User: The target is an HD domain-containing protein.

Target sequence: MNQKDRIELFKAMMNKANINEDFLDWLIQEGFFTAPASRKYHGNYEGGLFDHSYAVTETLVEITERMNLEWQLPRSPYVIGMFHDICKLDQYKKVIDVEGVQYMGKDEVEGEKYHYEYKESSLFPGHGDKSVLMLAAWIHLTEEEILCIRYHMGAYETNDWTYFDRAIRKYETVLWTHTADMVASKVNGI

Starting binder: QDLLDEALDIDRRLYDVFEKLDEEDDDSGVDEETRKAAEESFSEAYTALLDVGDKIKEARKRQ

Here is the predicted structure of the unmutated complex.
């Protein structure tokens, strides 16, 4: 699946979320549809970030229907699922595995073996909180959306279960967002 | 509420198993039999979590 295909899937899924055209242009320019989701495992390939984000969104929608979850806004599972990992836009660089030749970033030669490394120029530490900050520049998030994105890794980032528990008790959807992220990493389900 | 507490308990067990299966730089040396058991545990925990979620959904209808 190429970048054009991923953009069309994004548009179809996010239709009812009223995504700003300038935001979509920014996502394309910054590599949302070409970035990996991780360095080694799930989505460690070109386009993996989108593929993971799409799968999380599908899973969260399925859970929403099964549990009759009441979101504050109908758009919320789509915004949360699609953008929870947006922090990864500037986290990795592509390194070509060719003897005597190395290519960095988006100008890589297709068909060659490559891997991903952490990018030293990343300016913001964090995962869930970084995603919230990046997304807030483009979307006026509700508290529920902020907490779902903030804690999509559970207490892992902060290792503070107290605040994760408080968020879940205020918004049950925080639990299900975290669940969807874990389940989507098993693309074919287990 | 008691159902939400149960769901949180299951979620923590699910997360623990998830970490074993999805660690990016882990070289734990876990053999295939142990990995398969962990995958089965993940599926069991997820099913249990969905079942509790169904109970929470039914409790909401009666409130």
């Amino acid at each position: 699946m190429n970048q054009k295909d991923r953009i069309e899937l994004f548009k179809a899924m996010m239709n009812k979320a009223n995504i700003n055209e300038d935001f979509l242009d920014w996502l394309i320019q910054e590599g949302f549809f070409t970035a990996p989701a991780s360095r080694k495992y799930h989505g460690n390939y070109e386009g993996g970030l989108f593929d993971h984000s799409y799968a999380v969104t599908e899973t969260l929608v399925e859970i929403t229907e099964r549990m009759n979850l009441e979101w504050q806004l109908p758009r919320s599972p789509y915004v949360i699922g699609m953008f929870h990992d947006i922090c990864k836009l500037d986290q990795y660089k592509k390194v070509i595995d060719v003897e005597g030749v190395q290519y960095m970033g988006k100008d890589e030669v297709e068909g060659e073996k490559y891997h991903y490394e952490y990018k030293e120029s990343s300016l913001f530490p964090g995962h869930g909180d970084k995603s919230v900050l990046m997304l807030a520049a483009w979307i006026h998030l509700t508290e529920e959306e902020i907490l779902c994105i903030r804690y999509h890794m559970g207490a892992y980032e902060t290792n503070d279960w107290t605040y994760f528990d408080r968020a879940i008790r205020k918004y049950e959807t925080v639990l299900w967002t975290h669940t969807a992220d874990m389940v989507a990493s098993k693309v074919n389900g287990i | 509420q008691d159902l939400l507490d149960e769901a949180l308990d299951i979620d923590r067990r699910l997360y623990d198993v998830f970490e074993k299966l999805d660690e990016e730089d882990d070289d734990s040396g876990v053999d295939e039999e142990t990995r398969k058991a962990a995958e089965e545990s993940f599926s069991e925990a997820y099913t249990a979590l969905l079942d509790v979620g169904d109970k929470i959904k039914e409790a909401r209808k009666r409130q």

All structures and outcomes here are predictions, with no binding measurements behind them.

Does changing binder Leu8 to Ile make this a weaker binder? Leu8 rests against target Ile168.

Advisor: Not weaker; it is predicted to be much stronger, and becomes the current lead. Ile8 still meets Ile168, while binder Asp11 gains a hydrogen bond to target Thr179 and binder Tyr15 reaches target Trp161. The branched side chain may seat the first helix better.

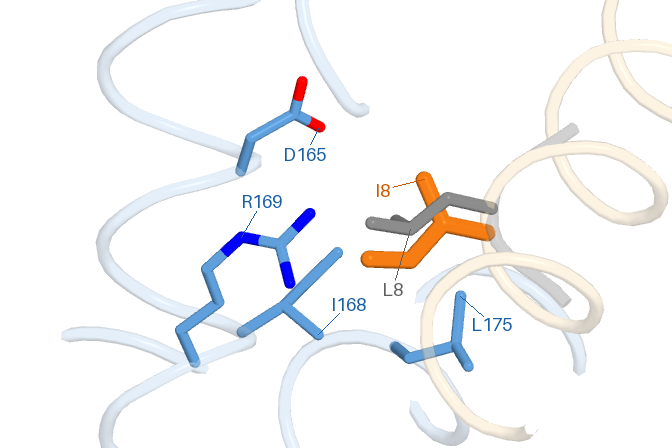
Leu8 to Ile near target Ile168 and Leu175, with the old side chain gray, the new one orange and target residues blue. Throughout, dashed lines are the polar contacts of just the one model drawn; the text follows the consensus of the predictions, so the two can differ.

User: Do Tyr15 to His and Ile56 to Leu together disrupt association? Tyr15 lies against target Trp161, His178 and Met182, while Ile56 grazes target Glu172.

Advisor: No, predicted association is promoted, and both changes join the current lead. His15 leaves Met182, keeps its other partners and hydrogen-bonds to His178. Leu56 only brushes Glu172 and target Trp176. The new bond may help, but neither change can be credited separately.

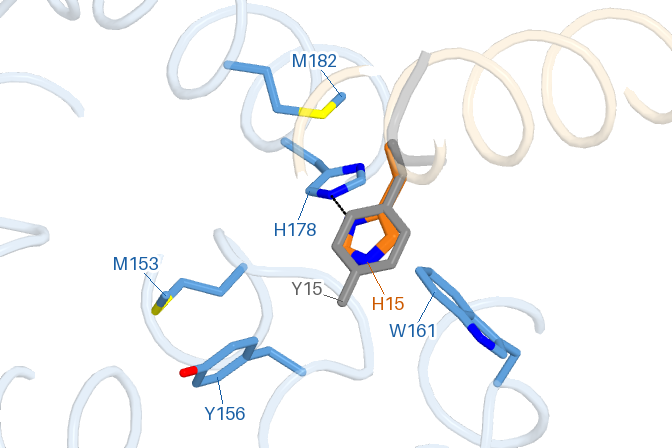
Tyr15 to His, with target Tyr156, Trp161, His178 and Met182.

User: Does Leu50 to Lys reduce binding? Leu50 sits against target Arg66 and Met67.

Advisor: Yes, it reduces predicted binding, so Leu50 stays. Lysine reaches the same residues but puts a positive charge beside Arg66, probably causing repulsion.

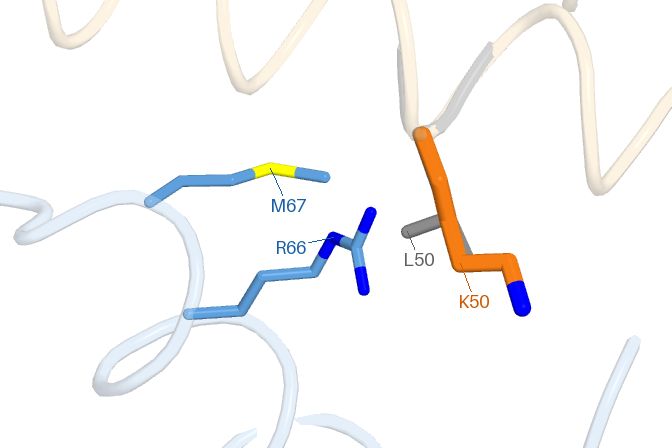
Leu50 to Lys, beside target Arg66 and Met67.

User: Would you expect Leu49 to Met with Arg60 to Asn to help engagement? Leu49 contacts target Trp176 and Thr179. Arg60 forms a salt bridge with target Glu172 and hydrogen-bonds to the backbone of target Met67.

Advisor: No, the pair should greatly hinder it, and is dropped. Met49 keeps the leucine's contacts and adds target Leu175, but Asn60 makes no lasting contact. Losing the arginine's reach and charge is a plausible cause, though the methionine could contribute.

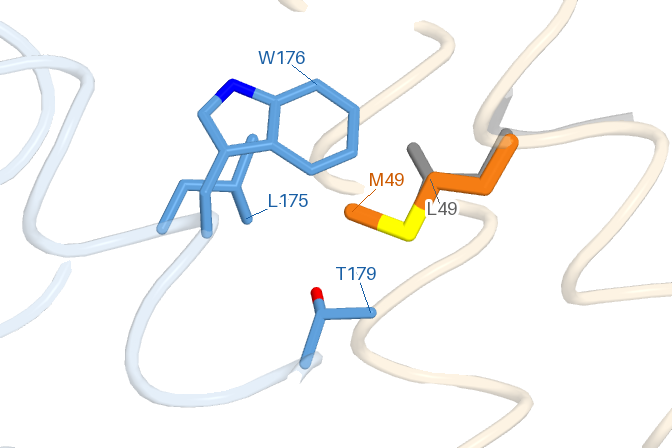
Leu49 to Met, with target Leu175, Trp176 and Thr179.

User: Does Glu24 to Leu make a weaker binder? In the current lead, Glu24 touches target Lys40.

Advisor: It is predicted to be stronger, in fact, and becomes the current lead. Leu24 has no stable partner, but binder Asp22 and Asp25 now form salt bridges with target Lys186, which also gains contact with binder Phe18 and loses it with binder Glu39. The benefit may come indirectly from this rearrangement.

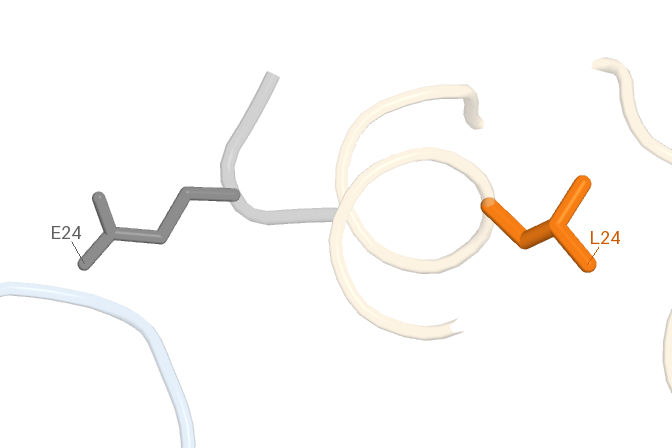
Glu24 to Leu, with the old binder overlaid on the new pose and no target residue near enough to draw.

User: Does Phe42 to Leu disrupt association? Phe42 nestles against target Met182, Val183 and Lys186.

Advisor: Yes, modelled association is severely disrupted, so Phe42 remains. Leu42 touches Lys186 and target Val187 but loses Met182 and Val183. It seems too small to cover the hydrophobic patch as the ring does.

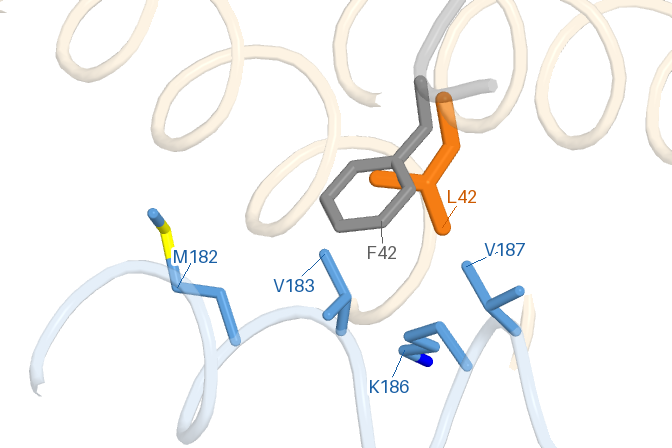
Phe42 to Leu, with target Met182, Val183, Lys186 and Val187.

User: Does Asp25 to Glu reduce binding? Asp25 pairs with target Lys186.

Advisor: No, predicted binding holds, and the current lead keeps Asp25. Glu25 preserves the salt bridge, touches target Tyr41 and hydrogen-bonds to target His42. Either acid appears adequate, and the added contacts bring no clear gain.

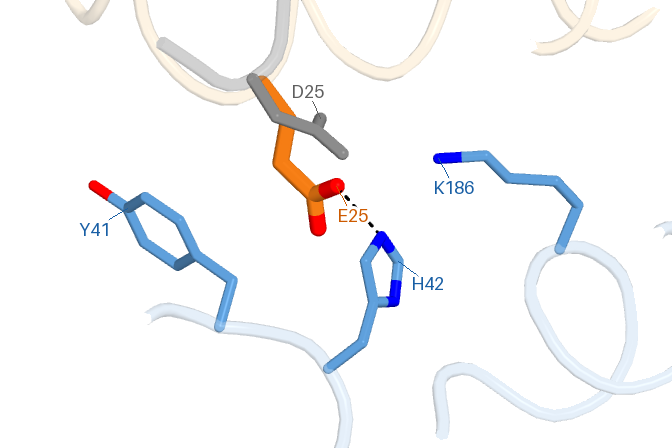
Asp25 to Glu, near target Tyr41, His42 and Lys186.

User: Would you expect Asp11 to Gln with Lys57 to Val to help? Asp11 lies against target Leu175 and hydrogen-bonds to target His178 and Thr179. Lys57 runs along target Met67 and Asn68 and hydrogen-bonds to the backbone of target Arg66.

Advisor: No, they should hinder engagement badly, and neither is kept. Gln11 retains the Thr179 bond and trades the His178 bond for one to the Leu175 backbone. Val57 touches only Met67. Either change could be responsible, although the short, nonpolar valine gives up more.

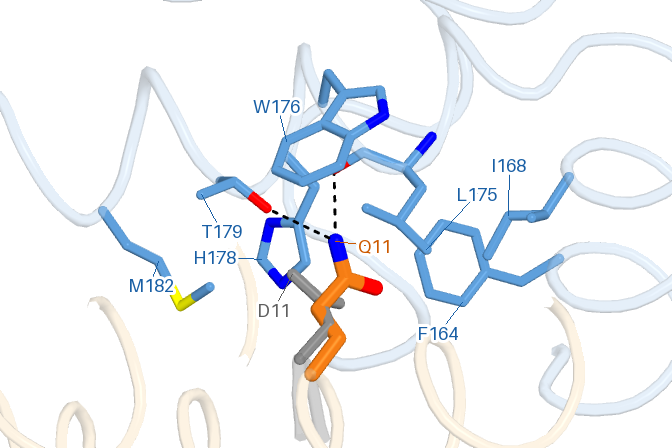
Asp11 to Gln, among target residues including Leu175, His178 and Thr179.

User: Do Ala7 to Leu and Asp26 to Glu make a weaker binder? Ala7 just skims target Leu175, and Asp26 leans on and hydrogen-bonds to target Tyr41.

Advisor: Yes, a far weaker one by prediction, and both are discarded. The binder has no reliable placement, so there are no contacts to show which change is at fault.

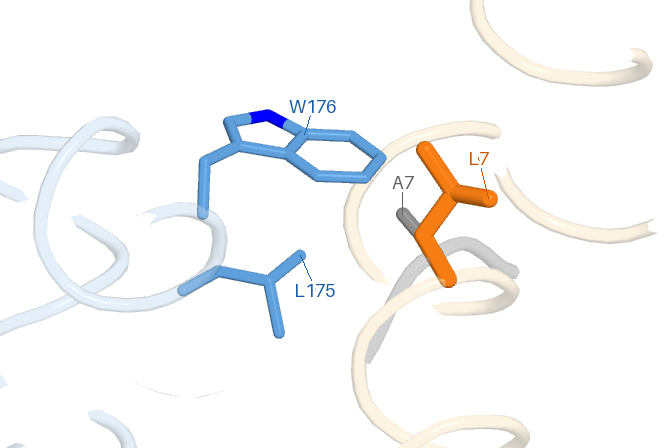
Ala7 to Leu, near target Leu175 and Trp176.

User: Does Ala7 to Val alone, at that spot by target Leu175, disrupt association?

Advisor: Yes, predicted association is heavily disrupted, and Ala7 stays. Again no trustworthy complex emerges. With valine and the leucine-containing mutant both faring badly, this position probably has little room, though no contacts confirm it.

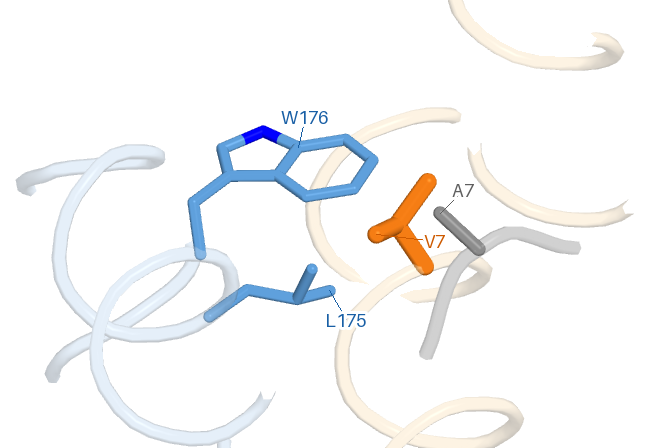
Ala7 to Val, overlaid on the earlier design's pose beside target Leu175 and Trp176.

User: Do Leu14 to His and Gly53 to Ala reduce binding? Leu14 contacts target Met182, while Gly53 lies just within reach of target Met67 and Trp176.

Advisor: Yes, they sharply reduce predicted binding and are left out. His14 still meets Met182, and Ala53 presses against Met67 and Trp176. A polar ring may suit the hydrophobic patch poorly, or the added methyl may crowd a close approach; this mutant cannot distinguish them.

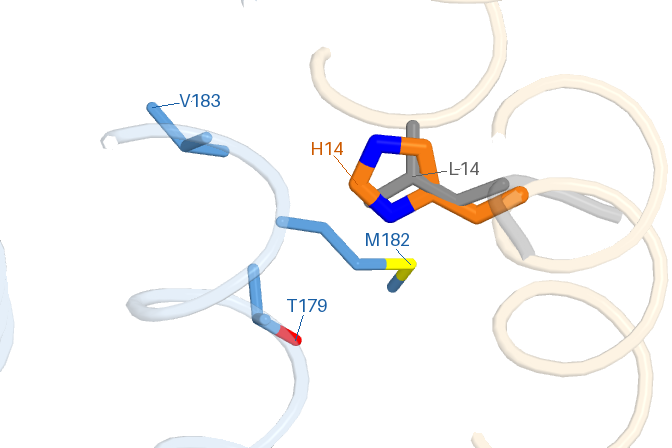
Leu14 to His, with target Thr179, Met182 and Val183.

User: Would you expect Asp11 to Gln by itself to help, given the aspartate's bonds to target His178 and Thr179?

Advisor: No, predicted engagement seems unaffected, and Asp11 is retained. Gln11 again bonds to Thr179 and the backbone of target Leu175, suggesting that hydrogen bonding matters here more than charge. That points to Lys57 to Val as the damaging change in the earlier pair.

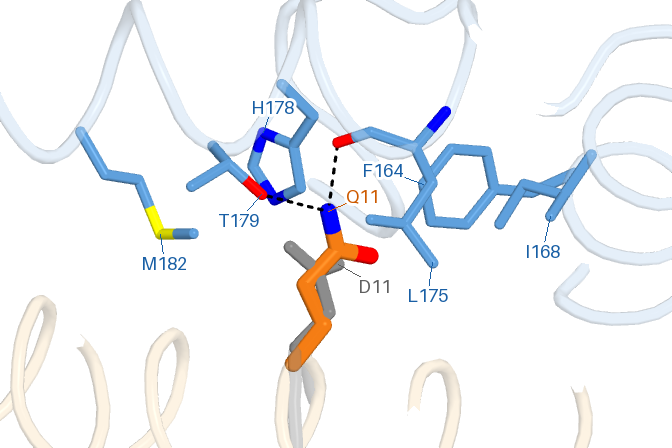
Asp11 to Gln, with target neighbors including Leu175, His178 and Thr179.

User: Does Arg12 to Val make a weaker binder? Arg12 lies against target Trp161.

Advisor: Yes, it is predicted to be much weaker, so Arg12 stays. No dependable pose is available to explain why. Valine may be too short to cover the tryptophan ring, and it is also less favorable in a helix.

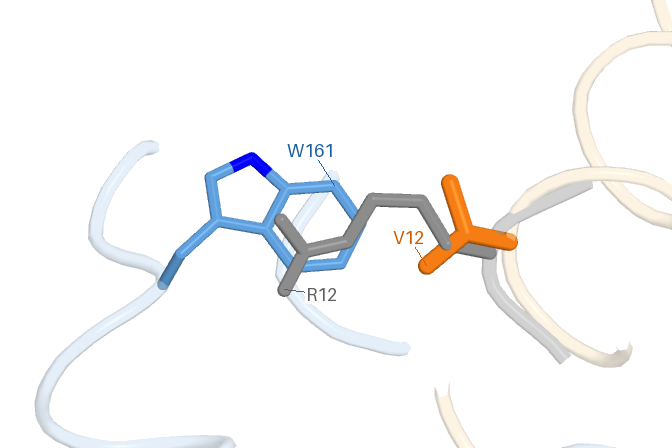
Arg12 to Val, beside target Trp161.

User: Does Asp26 to Glu alone disrupt association? Asp26 has that hydrogen bond to target Tyr41.

Advisor: No, modelled association is essentially unaffected, and the current lead is unchanged. Glu26 loses the bond and only brushes Tyr41, so the interaction appears dispensable. This implicates Ala7 to Leu in the earlier double mutant.

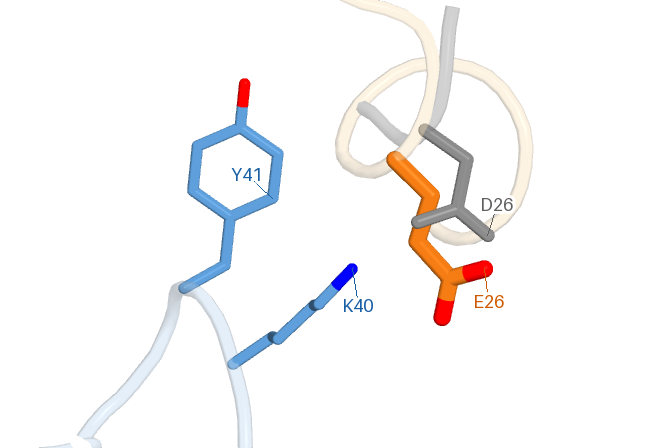
Asp26 to Glu, near target Lys40 and Tyr41.

User: Does Tyr46 to Trp reduce binding? Tyr46 rests on target Thr179 and Val183.

Advisor: Yes, predicted binding falls steeply, and Tyr46 is kept. Trp46 holds those contacts and adds target Ile63, while binder His15 shifts from target Trp161 to Met182. The bulkier ring may nudge the binder out of position, though the contacts alone do not explain so large a loss.

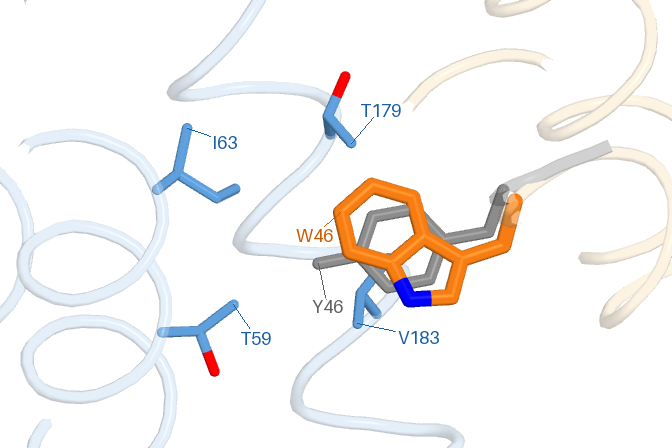
Tyr46 to Trp, with target Thr59, Ile63, Thr179 and Val183.

User: Would you expect Gly53 to Asp to help engagement? Gly53 makes only glancing contact with target Met67 and Trp176.

Advisor: No, it should hinder it greatly, so Gly53 remains. The prediction gives no credible arrangement. A charged side chain would probably be crowded and poorly solvated against those hydrophobic residues, and crowding would also fit the mutant containing Ala53.

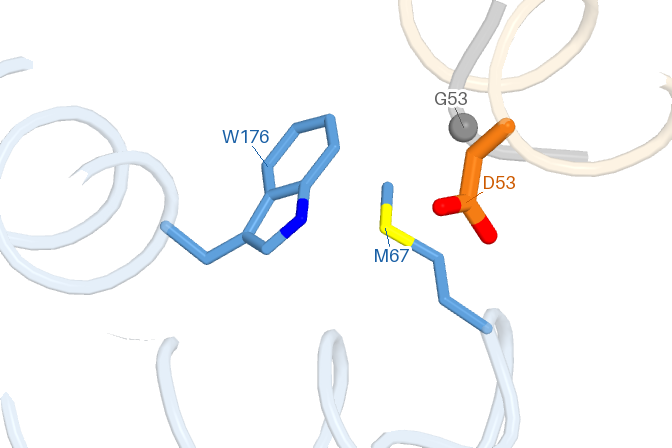
Gly53 to Asp, beside target Met67 and Trp176.

User: Which design is best overall, and what does this target want?

Advisor: The best carries Leu8 to Ile, Tyr15 to His, Glu24 to Leu and Ile56 to Leu. It is predicted to bind far better than the starting design, with a confidently modelled interface.

Final binder: QDLLDEAIDIDRRLHDVFEKLDELDDDSGVDEETRKAAEESFSEAYTALLDVGDKLKEARKRQ

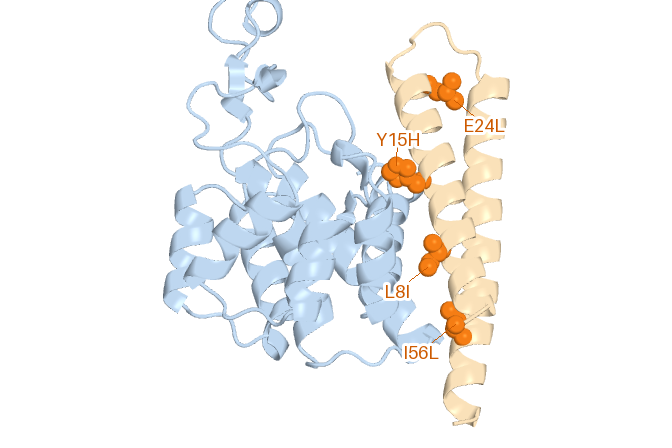
The final complex, with the target pale blue, the binder pale orange and side chains that differ from the start as orange spheres.

The predictions favor closely fitted hydrophobic side chains along the target's helices: binder Ile8 on target Ile168, Phe42 over target Met182 and Val183, and Tyr46 on target Thr179 and Val183. Binder Leu14, Phe18 and Leu49 complete this surface, though none was changed alone. Within it, they favor a hydrogen-bonding residue at binder position 11, either Asp or Gln, and support His15 beside target His178, though that change came with Leu56.

Around the edges, they favor long, basic binder side chains: Arg12 on target Trp161, Lys57 by the backbone of target Arg66, and probably Arg60 opposite target Glu172. Binder acids complement the target's positive charges, with Asp5 at Arg169, Asp54 at Arg66, and Asp22 and Asp25 at Lys186. Binder position 24 does better with Leu than Glu, while 25 and 26 accept either acid.

The predictions argue against enlarging binder Ala7 or Gly53, shrinking Phe42, replacing Tyr46 with a bulkier ring, or placing a positive charge at position 50 beside target Arg66.